Antibody substitutions at the helical face of a DUF2949 protein

The target was a DUF2949 domain-containing protein from Cyanophyceae: MTSPLLSRLVSFVQTEFGVSNEEVATAFHHHDSATQLPMILWQYGFITTPQLDALFAWLERARFRSVEG

The starting binder was an antibody Fv with a heavy chain (HC) and a light chain (LC): VH: QVQLVQSGAEVKKPGASVKVSCKAFGYTFTGYFIHWVRQAPGQGLEWVGWIFIGLDYTNYAQKFQGRVTMTRDTSISTAYMELSRLRSDDTAVYYCARHELGKYYEDIWGQGTMVTVSS VL: DIQMTQSPSSVSASVGDRVTIACRASESVSNYLNWYQQRPGKAPQLLIYAASTLQSGVPSRFSGSGSGTDFTLTINSLQPEDFATYYCQQILYHPPTFGGGTKLEIK

In silico complex, binder last:
Amino acid sequence: MTSPLLSRLVSFVQTEFGVSNEEVATAFHHHDSATQLPMILWQYGFITTPQLDALFAWLERARFRSVEG
Amino acid sequence: QVQLVQSGAEVKKPGASVKVSCKAFGYTFTGYFIHWVRQAPGQGLEWVGWIFIGLDYTNYAQKFQGRVTMTRDTSISTAYMELSRLRSDDTAVYYCARHELGKYYEDIWGQGTMVTVSS
Amino acid sequence: DIQMTQSPSSVSASVGDRVTIACRASESVSNYLNWYQQRPGKAPQLLIYAASTLQSGVPSRFSGSGSGTDFTLTINSLQPEDFATYYCQQILYHPPTFGGGTKLEIK
């Protein structure tokens, strides 16, 4: 995941799901956080499965919209 | 038709590894999660973990963390689960099941792969 | 983990009977509750999702109800092919968890 996309992802979960700064910080202490942040947030219970699915839909759109328009 | 087809039964010794495959037919593989769920003989269903195929994101149940790896090869529409350091209580049928992004259920299951761990 | 408790663990019933299977979550899972049927020697099959929505192709004698923590699967007019084990599953929170199963034996 690129650094600009990772920053946008963090902004999205905080804005749309209310994930706190403390929760983001906790997730980033996990050894796989840079590559697995969505699943780590879910694993820690900071987001629900519907919120995880919405996040993956958002990530798919961000990736595929840059390719497809 | 939509289906998931799994690799054949495996017999392993304690301490070995096993890699089970799950090939998808009849749908767009990258739009789905693949769950892995196991069932020991005479027992219930236990979630092992999942992978989101499109972005190669994985998560595992805590008890399998460090022993399981879930991967995929999108060029052949195939998901894999590898379980290492096998012990006798890993004896189970291992299922793959698909979960469409934006839905909240596993609608298609593979036929299961029996893994027997015996000394 | 959210504990899913099914009752009864087994039930024996006659063809034509009405059977009710209960599933209780240790905390609210809203309506993110699924029911699966597993016939002997077969993979599980989805019956009901979102607590009460029948999957395509499932006979109308199956129904689901409940929300939050208490859920019910009902089979009206039990048929011989309904001999199976039934599992509830919550999928709201990590990790997805299954109930212990209810084995339905037909006499």
């Amino acid at each position: 995941m690129t650094s600009p996309l990772l920053s946008r992802l963090v902004s999205f979960v905080q804005t749309e799901f209310g994930v706190s700064n403390e929760e983001v910080a906790t997730a980033f202490h996990h050894h796989d956080s840079a590559t697995q942040l969505p699943m780590i947030l879910w694993q820690y219970g900071f987001i629900t499965t519907p919120q995880l699915d919405a996040l993956f839909a958002w990530l798919e759109r961000a990736r595929f919209r840059s390719v497809e328009g | 038709q939509v289906q998931l087809v799994q690799s054949g039964a495996e017999v392993k010794k304690p301490g070995a590894s096993v890699k089970v495959s799950c090939k998808a037919f009849g749908y767009t593989f990258t739009g789905y999660f693949i769950h892995w769920v196991r069932q020991a003989p005479g027992q219930g269903l236990e979630w092992v973990g999942w992978i989101f195929i499109g972005l190669d994101y994985t998560n595992y149940a805590q008890k399998f963390q460090g022993r399981v790896t879930m991967t995929r090869d999108t060029s052949i529409s195939t998901a894999y689960m590898e379980l290492s350091r096998l012990r006798s209580d890993d004896t189970a049928v291992y299922y793959c099941a698909r979960h469409e992004l934006g839905k909240y259920y596993e609608d298609i299951w593979g036929q299961g792969t029996m893994v027997t761990v015996s000394s | 983990d959210i504990q899913m408790t099914q009752s009864p663990s087994s039930v024996s019933a006659s063809v034509g009977d009405r059977v009710t299977i209960a599933c209780r979550a240790s905390e609210s899972v809203s309506n993110y509750l699924n029911w699966y049927q597993q016939r002997p020697g077969k993979a599980p099959q989805l019956l009901i999702y979102a607590a009460s929505t029948l999957q395509s192709g499932v006979p109308s004698r199956f129904s689901g109800s409940g929300s939050g923590t208490d859920f019910t699967l009902t089979i009206n007019s039990l048929q011989p092919e309904d001999f199976a084990t039934y599992y509830c599953q919550q999928i709201l929170y990590h990790p997805p968890t299954f109930g212990g199963g209810t084995k339905l034996e037909i006499k």

The site was largely helical, with hydrophobic target residues M39, W42 and F56 alongside polar Q36, Q43, T49, D53 and E60. Binder residues carry an HC or LC label, and numbering is sequential along each chain. All structures and effects on binding were computed rather than measured. Each design was compared with the reference, the best design so far, initially the starting Fv.

Carrying HC G54E/LC I91S, the binder was predicted to bind less well than the reference. Both original residues had made backbone hydrogen bonds, HC G54 in CDR-H2 to target R63 and LC I91 in CDR-L3 to target T49. The new complex could not be modelled reliably, so neither substitution could be singled out. Both were dropped.

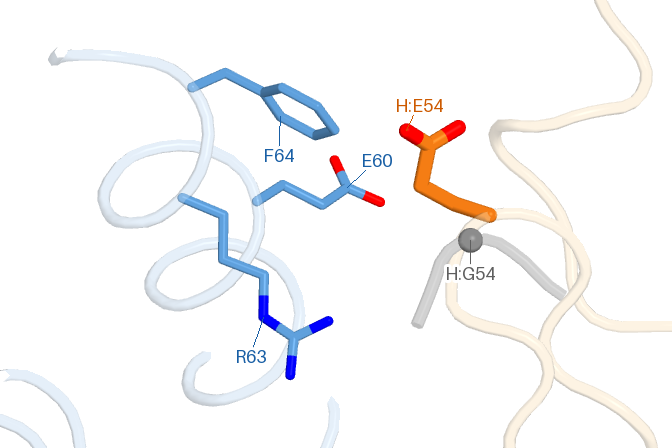
HC G54E near target E60, R63 and F64, with the old residue gray, the new one orange and the target blue. Each close-up shows one of several predicted models, with close polar atoms joined by dashes; the text follows the consensus of the predictions, so the two can differ.

For HC Y57F/LC Y93R, predicted binding improved, and this design became the reference. In CDR-H2, HC F57 kept the tyrosine's contacts with target M1, Q36, P38, M39 and F56 and added T35 and L59, perhaps fitting this largely apolar patch better without a hydroxyl. In CDR-L3, LC R93 exchanged packing against target T48 for a hydrogen bond to the target G45 backbone. Either substitution could have supplied the gain.

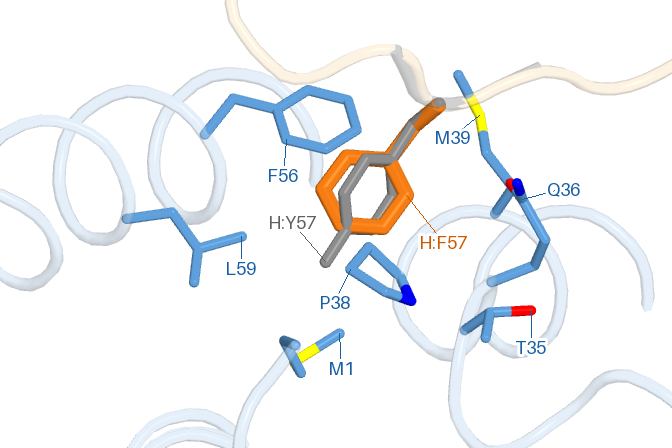
HC Y57F among target T35, Q36, P38, M39, F56 and L59.

With HC F52Y, the binder was expected to hold the target more tightly. The CDR-H2 phenylalanine had touched only target F56 in the reference. Tyrosine kept that contact, packed against target E60 and hydrogen-bonded to it, suggesting that the carboxylate offered a good partner for the added hydroxyl. The substitution was carried forward.

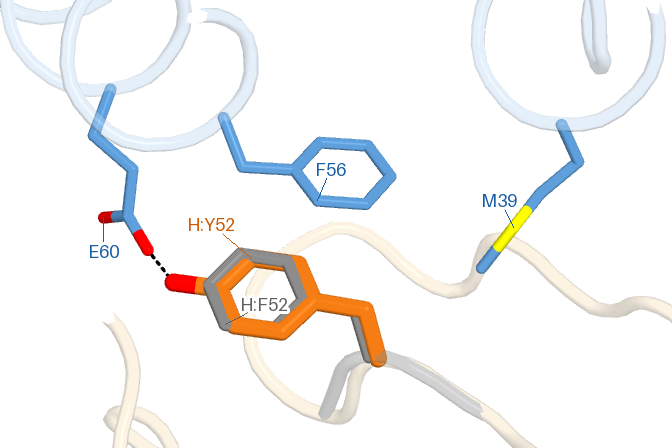
HC F52Y beside target M39, F56 and E60.

HC F57L, when placed in the reference, shifted predicted binding unfavorably. Leucine reached only target T35 and F56, and neighboring HC T58 lost its backbone hydrogen bond to target Q36. A smaller hydrophobic side chain apparently could not cover the patch as the ring had, so phenylalanine stayed.

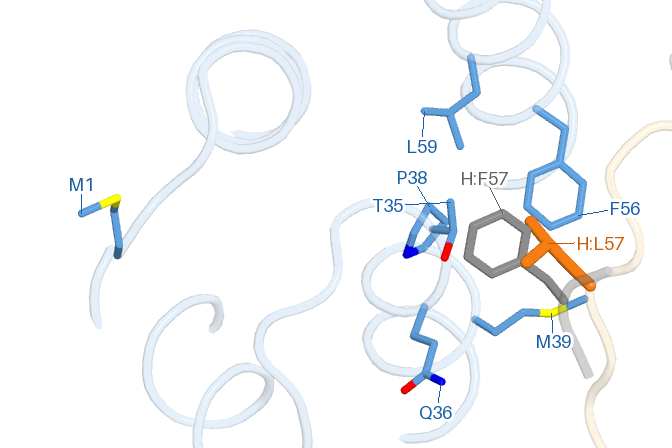
HC F57L among target T35, Q36, P38, M39 and F56.

Carrying HC K103E, the binder was essentially unchanged in modelled binding. The CDR-H3 lysine had only grazed target D53, and glutamate made no lasting contact, which probably explained why reversing the charge mattered so little. HC L101 also lost contact with target A57. The substitution was not kept.

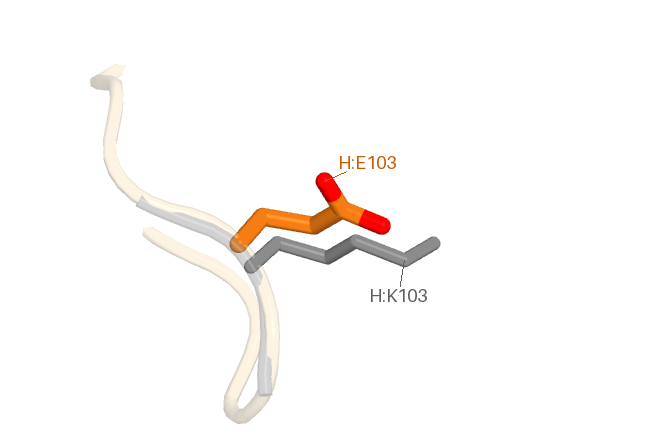
HC K103E, with no target residue near enough to be drawn.

For HC N59H, predicted binding worsened sharply. The CDR-H2 asparagine had rested against target M39 and W42 while hydrogen-bonding to Q43. The bulkier histidine may not have fitted there, although no trustworthy pose emerged to confirm this. Asparagine was retained.

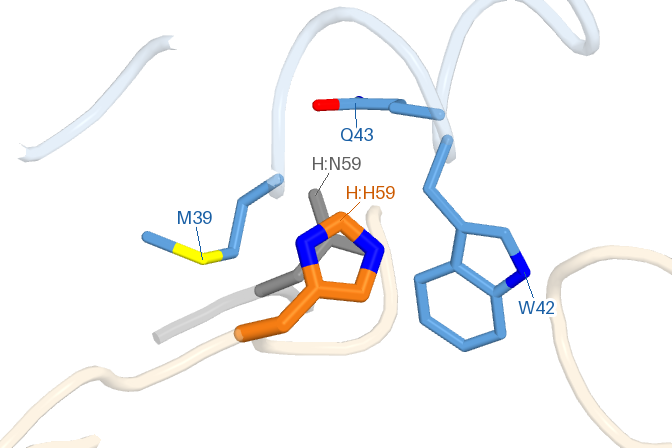
HC N59H beside target M39, W42 and Q43.

With LC L92I/H94G, the binder was expected to bind much as before. In CDR-L3, LC I92 preserved leucine's packing against target T48 and P50 and its backbone hydrogen bonding to T49, as suited a similar aliphatic residue. LC H94 had lain against target W42 and Q43, whereas glycine merely brushed W42, so that packing seemed dispensable in this pairing. The reference stood.

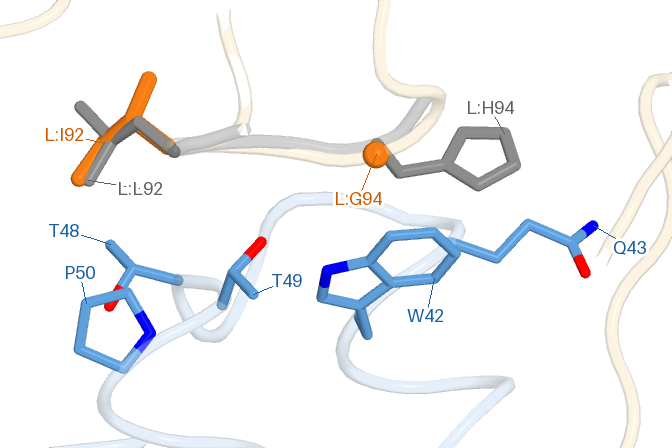
LC L92I/H94G near target W42, Q43, T48, T49 and P50.

LC R93G, when placed in the reference, weakened predicted binding and was discarded. Glycine gave up arginine's hydrogen bond to the target G45 backbone and made only glancing contact with target W42 and T49. The lost bond, and perhaps a more flexible loop, could have accounted for the decline.

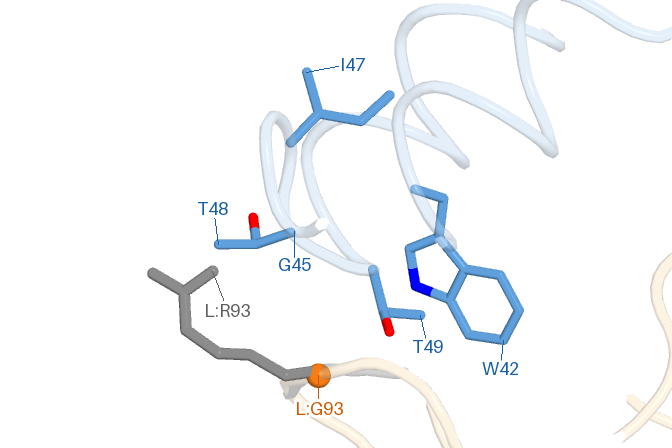
LC R93G near target W42, G45, T48 and T49.

Carrying HC F57K, the binder was severely impaired in modelled binding. Lysine hydrogen-bonded to the target T35 backbone but, of the ring's packing partners, kept only M39. HC T58 lost its bond to target Q36, HC L55 its contact with R63, and HC N59 its contact with M39. HC W50 and HC L55 gained packing against target F56, but apparently too little to offset a flexible, charged chain in an apolar patch. The reference was kept.

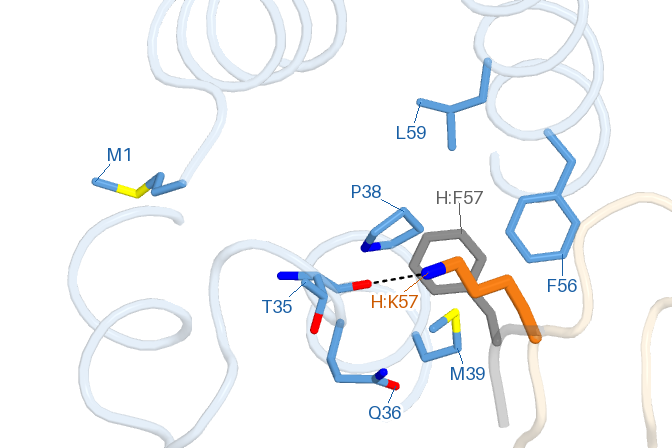
HC F57K among target T35, Q36, P38, M39 and F56.

For HC H99Q/LC H94L, predicted binding fell steeply. HC H99 in CDR-H3 had only skimmed target T49 and D53, while LC H94 had packed against target W42 and Q43. With no dependable model of the new complex, the contacts could not explain the loss or assign it to either substitution. Neither was kept.

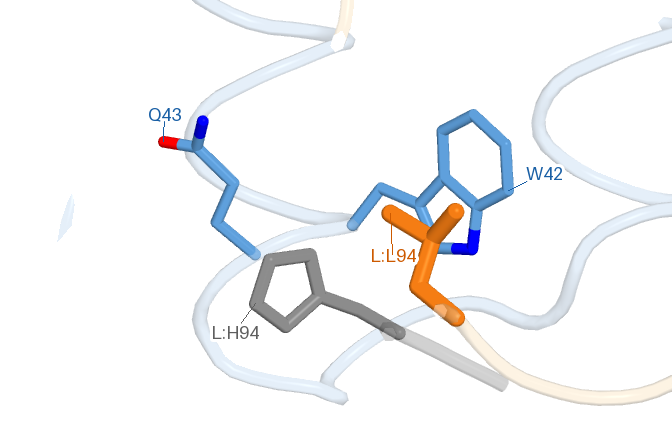
LC H94L beside target W42 and Q43.

With HC F57L/LC Y32H, the binder was expected to bind less tightly. HC L57 touched target T35, Q36, M39 and F56 but missed M1, P38 and L59, and the HC T58 bond to Q36 disappeared again. In CDR-L1, LC H32 met target P50 as tyrosine had. The result resembled that of HC F57L alone, and the pair was set aside.

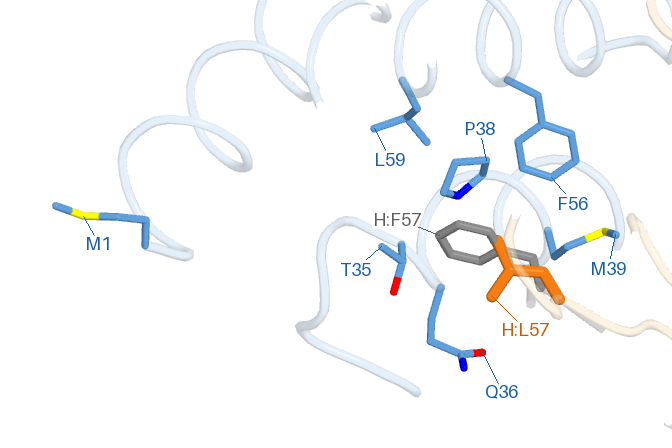
HC F57L with target T35, Q36, M39, F56 and L59.

HC F57L/LC L92H, when placed in the reference, shifted predicted binding far downward. HC L57 covered only target T35, Q36 and F56. LC H92 kept the contact with target T48 and the backbone bonds to T49 but lost P50. Backbone bonds from HC T58 to target Q36 and from HC G102 to target D53 also vanished. Since HC F57L alone had cost less, histidine probably added to the damage, perhaps as a poorer partner for proline. Both were dropped.

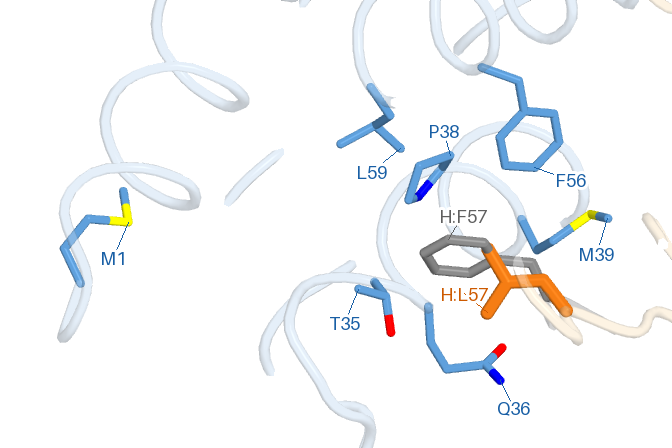
HC F57L near target T35, Q36, P38 and F56.

Carrying HC T58M/Y104F, the binder was improved in modelled binding and became the reference. In CDR-H2, HC M58 kept threonine's backbone bond to target Q36. In CDR-H3, HC F104 retained target P50 and D53 and added T49, while HC L101 lost target F56 and A57. Removing the hydroxyl may have let the ring settle closer, but neither substitution was tested alone.

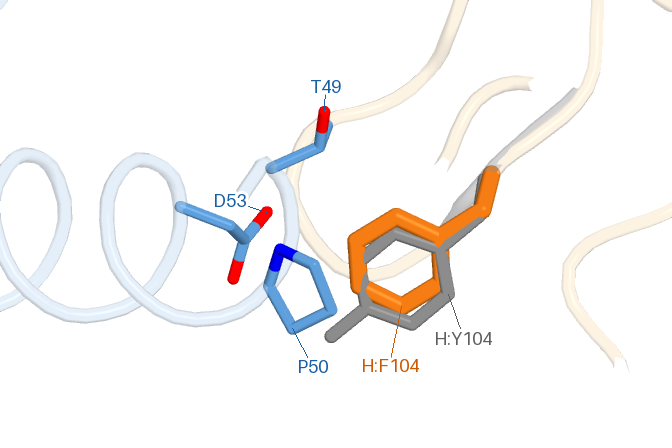
HC Y104F beside target T49, P50 and D53.

With HC L55Y/LC Y32R, the binder was expected to bind far more weakly. HC L55 in CDR-H2 had packed against target L59, E60 and R63. Tyrosine lost E60 but kept the others, adding hydrogen bonds to R63 and the L59 backbone. LC R32 still touched target P50, and HC F33, HC D56 and HC L101 gained contacts. These changes did not explain so large a loss, a reminder that extra contacts need not make a better design. The pair was discarded.

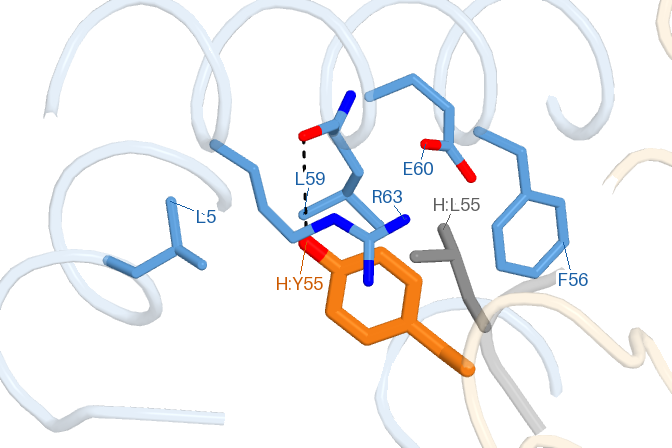
HC L55Y near target F56, L59, E60 and R63.

For HC L101I, predicted binding held about level. The CDR-H3 leucine had packed against target D53, whereas isoleucine lightly touched D53, F56 and A57. This position seemed tolerant of a change in branching, and the reference remained in place.

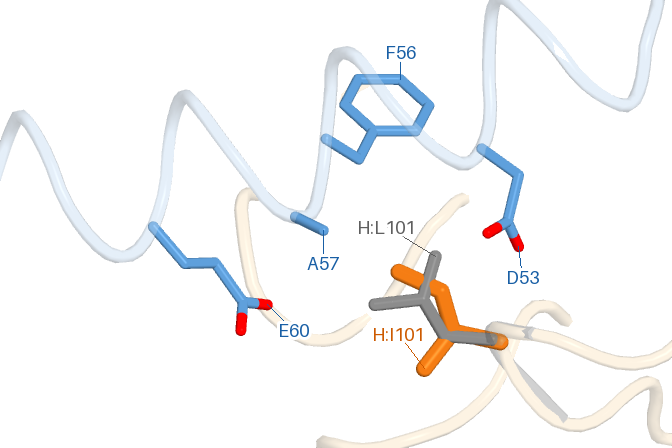
HC L101I near target D53, F56, A57 and E60.

The best design overall carried HC F52Y/Y57F/T58M/Y104F and LC Y93R, and was predicted to bind far better than the start: VH: QVQLVQSGAEVKKPGASVKVSCKAFGYTFTGYFIHWVRQAPGQGLEWVGWIYIGLDFMNYAQKFQGRVTMTRDTSISTAYMELSRLRSDDTAVYYCARHELGKFYEDIWGQGTMVTVSS VL: DIQMTQSPSSVSASVGDRVTIACRASESVSNYLNWYQQRPGKAPQLLIYAASTLQSGVPSRFSGSGSGTDFTLTINSLQPEDFATYYCQQILRHPPTFGGGTKLEIK

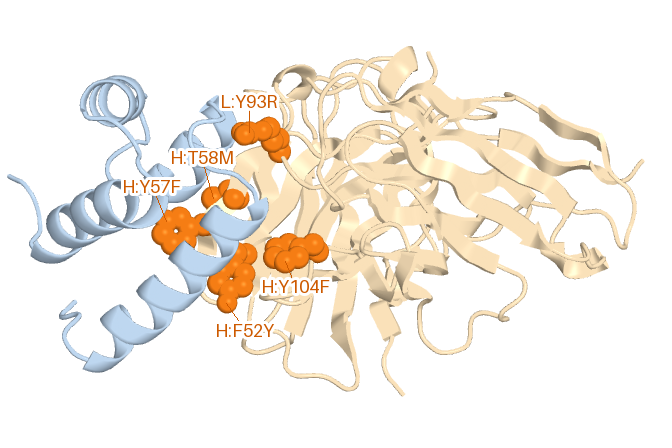
The whole final complex, with the target pale blue, the binder pale orange and side chains that differ from the start as orange spheres.

Against this target, the predictions favored an interface anchored by CDR-H2: phenylalanine at HC 57 across target P38, M39 and F56, tyrosine at HC 52 to reach target E60, and the compact asparagine at HC 59 beside target Q43. In CDR-L3 they favored arginine over glycine at LC 93, and leucine or isoleucine at LC 92, whose backbone bonded to target T49. Methionine at HC 58 and phenylalanine at HC 104 were favored as a pair. HC W47, HC W50 and LC P96 packed around target W42 but were never varied.

The predictions tolerated HC L101I and HC K103E. They argued against leucine or lysine at HC 57, histidine at HC 59 and probably at LC 92, and the pairs HC G54E/LC I91S, HC H99Q/LC H94L and HC L55Y/LC Y32R. Overall, they favored broad aromatic cover on the target's apolar patch, with polar groups placed where a hydrogen-bonding partner lay within reach.